# Fitting a nanobody to a YlxR domain

A glutamate on the last loop position before a helix sat in the middle of this site on a YlxR domain-containing protein. The helix offered small and aliphatic side chains among more glutamates, while nearby strands presented a phenylalanine. The binder was a nanobody (VHH). Every structure and change in binding described here was computed from predicted complexes, not measured.

Target sequence: MAQKRKIPQRKCIVTNEMRPKKELIRIVRTKEGDVFVDETGKKNGRGAYLSKDREVIDKAEKTGALNRQFNAEIEPAIYEELRQIADGTKHAK

Starting nanobody: QVQLVETGGGLVQPGGSLRLSCTASGFKSKYGTMNWVRQAPGKGLEWLSSILIYSGFTTYADSVKGRFTISRDNAKNTLYLQMNSLQPDDTAVYFCARTRYRASGGKTTYWGQGTQVTVSS

Predicted structure:
């Protein structure tokens, strides 16, 4: 009996549910302290994951989940980028 | 030494356009946020627009969305604000600001000196 290949899963820091990585957005804090959204999944640093869901991102901002996870203040523009990714409407100019 | 210098302010008639520039020097990080913020006479600071340095993602306050465009020329370390359809209530000192995070978890915001924009008949 062949085993099925598992899709990698990570925990959303807001819902605490394990989800396939493709359903999550990775945010990274570097050793230098910079925080950014990592759409590649490969950038060096401490990672945190949020579901691709506008309500989850709104809750993360309201509750400060990323602030606690990274021990850092998070720029409002990062949350707006996360919302655009979650909505499927992100547009870089 | 770290420096932000705004230019491009001036007097413009209602309905007119103006482009502000902010030249940055002394910054080594490719991360962080650059911002345009204004202060109208007798009022507090009003955030207008941000660009995330790493991704290039831009955001705008509702009050300027559709009229103002933030952009950046990385080769010149210059931030721009294109302002169209200007009205008298856009009269303000316009500031360029850059936010960086530190390893300690704190952040530092660097400010330019500002450039005056006056919209008047």

Numbering ran sequentially along each chain, without an antibody scheme. The nanobody's CDR1 lay against target D34, F36 and that central glutamate, E75. CDR2 covered the helix, and CDR3 reached target R29 and the loop from E73 to E75. Each mutant was made from and compared with the best design so far, called the reference.

## CDR3 and the target's loop and strands

T99Y left predicted binding about the same. The CDR3 threonine had rested against target E75, and the tyrosine did too. Gains elsewhere, including a hydrogen bond from the backbone of binder A103 to target N71, came with losses, including the bonds from binder Y101 to the target backbone. The starting design remained the reference.

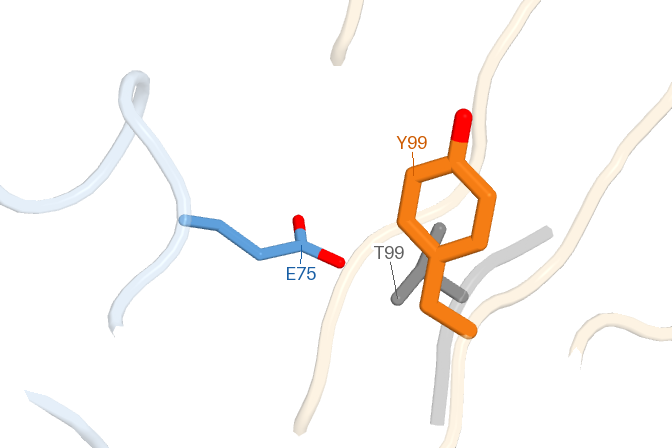
T99Y beside target E75, with the old side chain in gray, the new one in orange and target residues in blue. Dashes in these pictures mark polar contacts in a single prediction; the text goes by what most predictions agree on, which may be fewer bonds.

R102T came out level in the prediction and was not kept. This CDR3 position hydrogen-bonded to target R29 through its backbone, which threonine could supply just as arginine had.

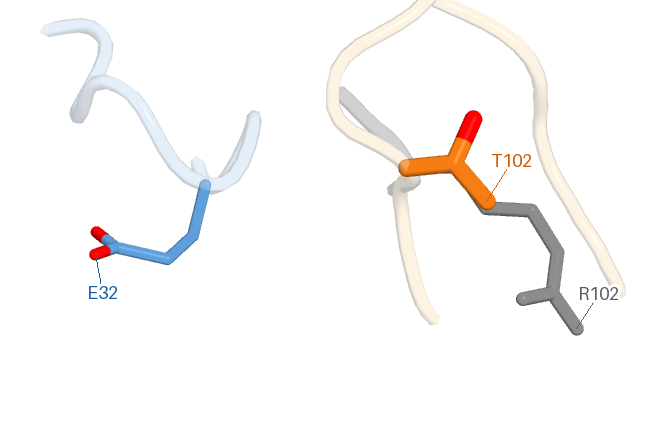
R102T with target E32.

## Where E75 meets the helix

L52G made predicted binding much weaker. The CDR2 leucine had nestled against A77, I78 and E81 of the target helix, and with glycine the nanobody could not be placed reliably. Removing the side chain probably took away a hydrophobic anchor.

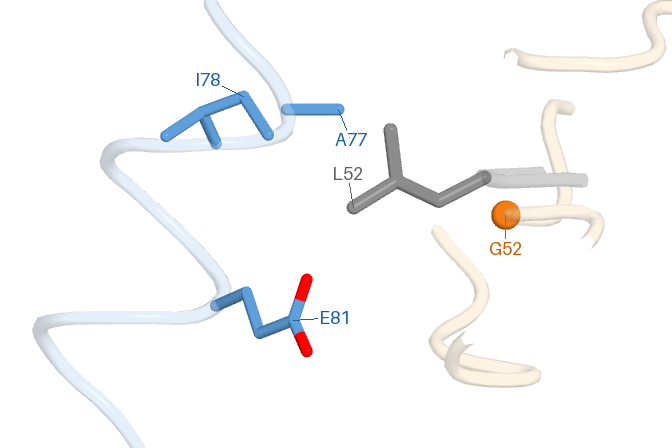
L52G with target A77, I78 and E81.

T33S improved the modelled interface and became the reference. In CDR1, threonine had simply leaned on target E75, whereas serine hydrogen-bonded to it. Dropping the methyl group may have let the hydroxyl aim better at the carboxylate. The gain came even though binder K107 lost its salt bridge to the same glutamate.

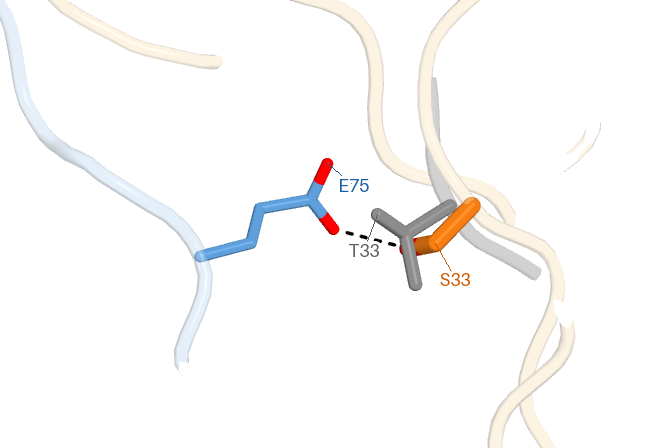
T33S with target E75.

S33N was predicted to bind far worse. Serine's hydrogen bond to target E75 gave way to a complex with no dependable arrangement. Asparagine can also donate hydrogen bonds, so its larger amide may have been a poor fit for the space.

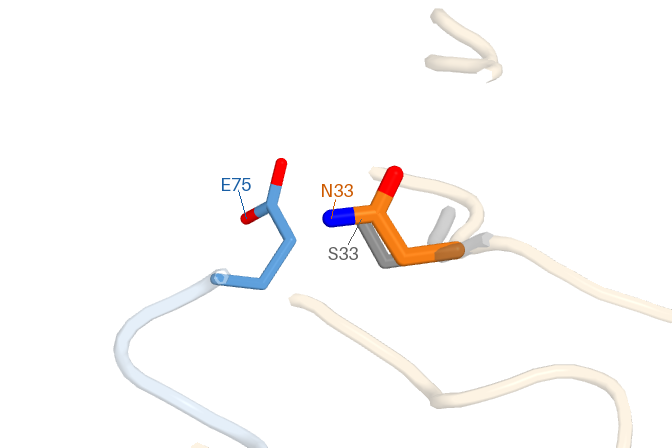
S33N with target E75.

S50E fell far behind in the prediction. This CDR2 serine had only grazed target A77, and the mutant had no convincing binding mode. A longer, negatively charged side chain plausibly crowded the interface or was repelled by target E75.

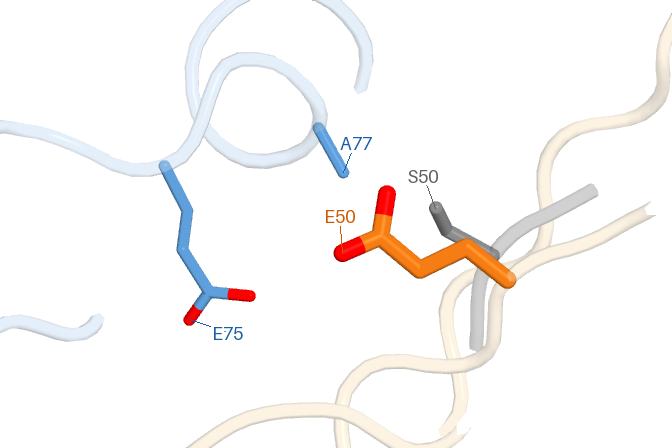
S50E with target E75 and A77.

## CDR1 between strand and loop

With Y31N, the modelled interface deteriorated sharply. Tyrosine had lain across target D34 and F36. Asparagine stayed against D34 and even hydrogen-bonded to it, but no longer reached F36, and binder Y101 lost contact with target G33, D34 and V35. The new polar bond apparently could not replace the ring's packing.

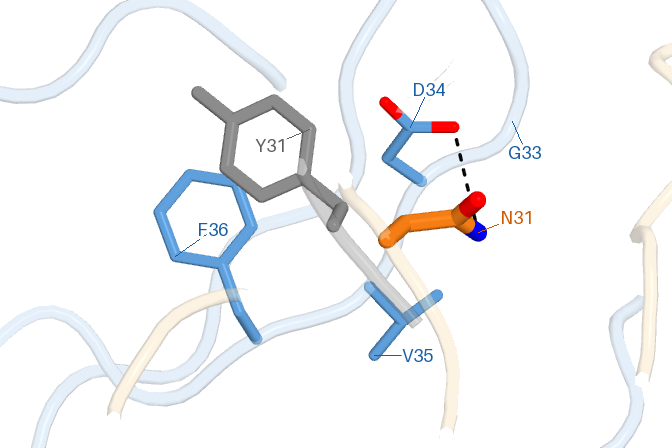
Y31N with target G33, D34, V35 and F36.

S33V weakened predicted binding. Valine pressed against target E75 and I78 but had no hydroxyl to keep serine's hydrogen bond, and binder Y101 lost its own bond to E75. Covering a carboxylate while removing its polar partners was the likely cost.

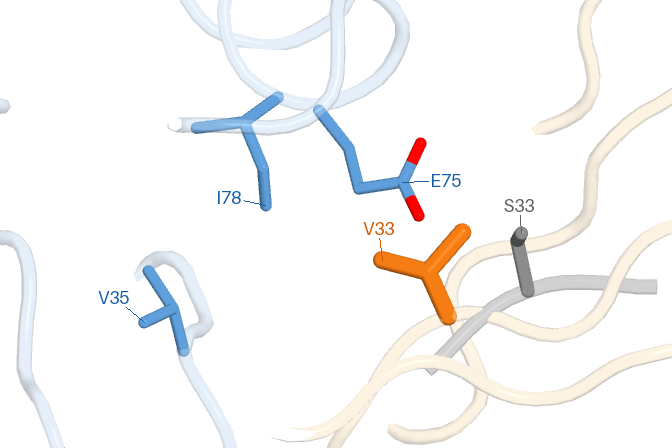
S33V with target V35, E75 and I78.

## The CDR2 face and the CDR3 tip

S33T/Y54F/F57R/T108V was predicted to bind much worse. Binder T33 kept the hydrogen bond to target E75, while F54 held on to target F36 but lost K43. Binder F57 had spread over target E80, E81, Q84 and K90; arginine gave up most of that for salt bridges to target E39 and E81. Binder position 108 had no lasting contact either way. The new bridges did not rescue the combination, but no single mutation could be blamed.

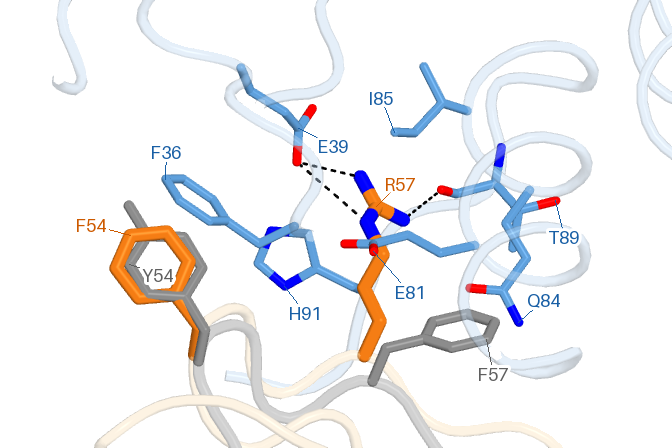
F57R and Y54F with target residues including F36, E39, E81 and Q84.

S104G came out ahead in the prediction and joined T33S in the reference. The CDR3 serine had only brushed target R29 and N71, and glycine just brushed N71, so direct contacts explained little. Elsewhere, binder R100 gained a salt bridge to target D34, and binder Y31 and L52 reached target T30 and E75, respectively, although some other packing was lost. Glycine's flexibility may have let the loop settle differently.

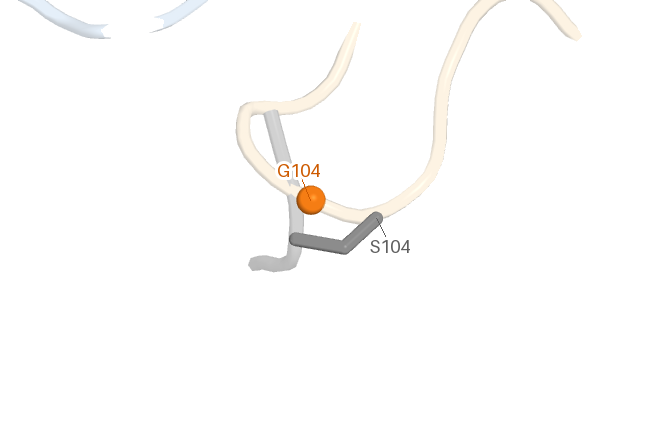
S104G, with no target residue near enough to be drawn.

Predicted binding was far weaker for S55K/F57S/Y101F/A103V, which could not be positioned with confidence. In the reference, binder S55 had hydrogen-bonded to target E81, and F57 had covered the helix. Binder Y101 had lain along target E73, E75 and P76, while A103 had tucked against target R29, G33 and A72. Disturbing any of these could have contributed.

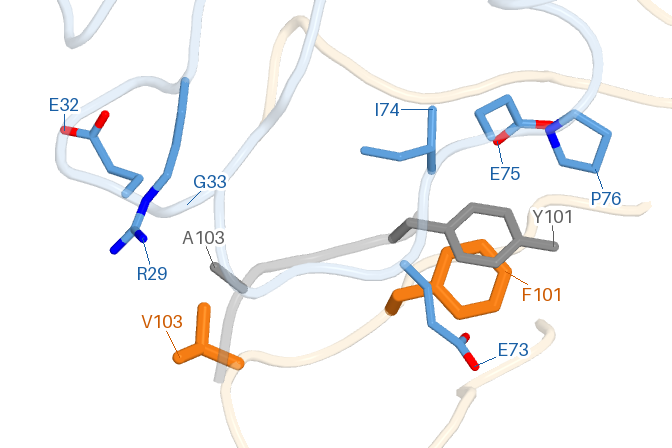
Y101F and A103V laid onto the earlier design's pose, with target residues including R29, G33, E73 and E75.

S33T/Y54F/F57R/G104S trailed the reference by a wide margin in the prediction, and no trustworthy complex emerged. It undid both retained mutations and altered the residues resting on target F36 and the helix, so their effects could not be separated.

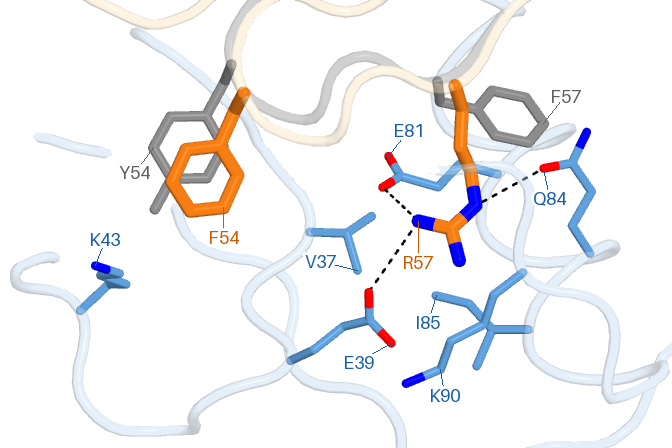
F57R and Y54F with target residues including E39, K43, E81 and Q84.

## The helix and its acidic surroundings

L52T was predicted to bind far worse. Leucine had by now been touching target E75 as well as A77, I78 and E81, and threonine left the nanobody's placement uncertain. Together with the glycine mutant, this suggested that the spot needed leucine's nonpolar reach.

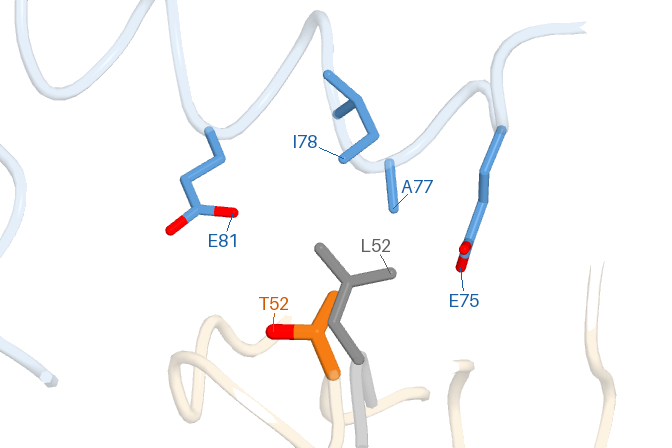
L52T with target E75, A77, I78 and E81.

G32K caused a large deterioration in the modelled interface. The CDR1 glycine had scarcely met target E75, whereas lysine formed a salt bridge with target D34. However, binder R100 lost its bridge to that aspartate, and binder Y31 and L52 lost the contacts gained with S104G. The lysine seemed to compete for a partner that was already taken.

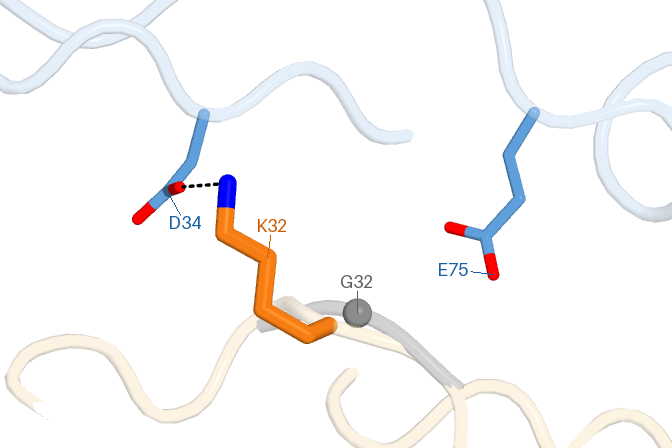
G32K with target D34 and E75.

S33T/Y54R/S55T/T99L came out far behind in the prediction. Binder R54 stayed on target F36, adding a salt bridge to E39 and a hydrogen bond to the V37 backbone. But the two threonines lost the serines' hydrogen bonds to target E75 and E81, and binder L52 slipped off target E75 and I78. Binder position 99 remained marginal. The central losses may have outweighed the gains at the edge.

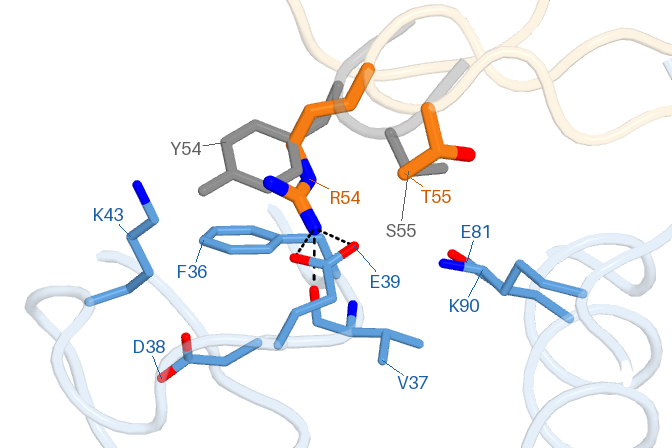
Y54R and S55T with target residues including F36, V37, E39 and E81.

S33Y/L52D/F57L/R100H greatly weakened predicted binding and gave no reliable bound structure. It replaced the binder's hydrogen-bond donor to target E75, both large hydrophobic residues on the helix, and the salt-bridge partner of target D34. An aspartate facing the acidic helix was one plausible problem among several.

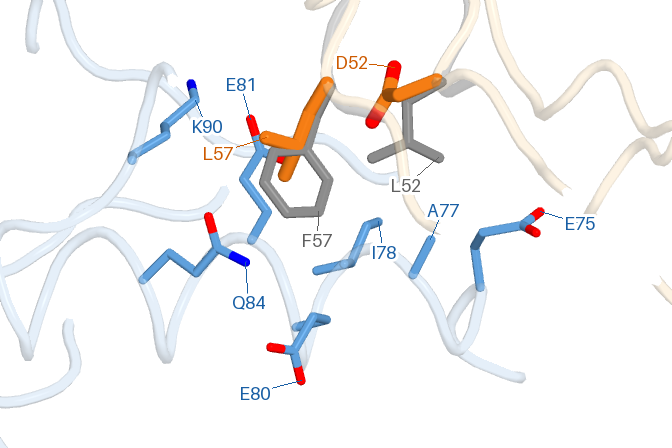
L52D and F57L laid onto the earlier design's pose, with target residues including A77, I78, E81 and Q84.

## The edge at F36 and K43

Y54E/T58I/T99Y/G105I was predicted to bind better and became the reference. Like the tyrosine before it, binder E54 lay against target F36, but it also formed a salt bridge with target K43. Binder positions 58 and 105 made no persistent contact before or after, and position 99 still only skimmed target E75. The bridge was the most visible explanation, although Y54E was never tested alone.

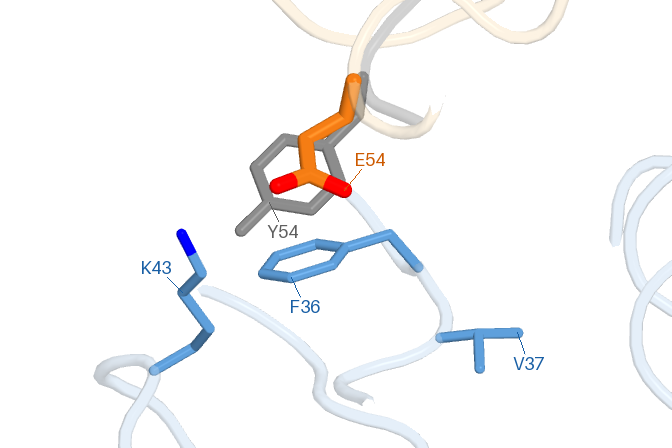
Y54E with target F36, V37 and K43.

## The whole interface

The best design carried T33S/Y54E/T58I/T99Y/S104G/G105I. Its predicted binding was much stronger than that of the starting nanobody, and its interface was modelled with confidence.

Final nanobody: QVQLVETGGGLVQPGGSLRLSCTASGFKSKYGSMNWVRQAPGKGLEWLSSILIESGFITYADSVKGRFTISRDNAKNTLYLQMNSLQPDDTAVYFCARYRYRAGIGKTTYWGQGTQVTVSS

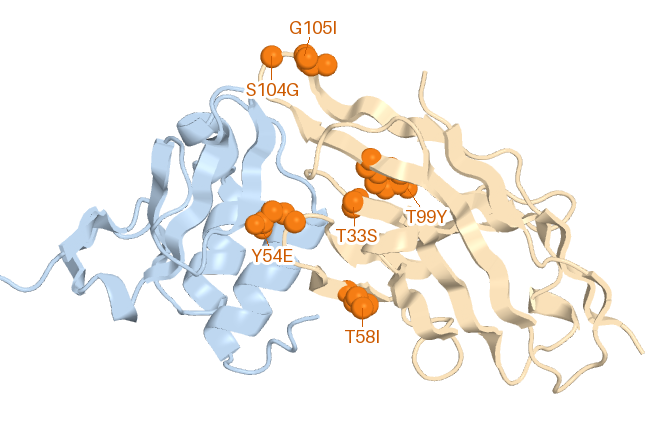
The final complex, with the target in pale blue, the binder in pale orange and side chains that differ from the start as orange spheres.

## What this target wanted from a binder

The predictions favored a small hydroxyl at binder position 33 to meet target E75, with serine the best of those tried. They also favored leucine at binder position 52 against the helix and an aromatic ring at 31 over target D34 and F36. Glycine suited position 104 in CDR3, perhaps through its effect on the loop.

Other features of the best model were not tested individually. On the helix, binder F57 supplied a broad ring and S55 a hydrogen bond. In CDR3, Y101 followed the target loop and the small A103 fitted against target G33. Charges were matched locally, with binder R100 paired to target D34 and binder E54 to target K43.

The changes to avoid, by these predictions, were smaller or more polar side chains at binder positions 31 and 52, a larger or nonpolar one at 33, glutamate at 50 and lysine at 32. Although the site was acidic, mutants that gained a salt bridge while giving up established contacts were predicted to bind worse.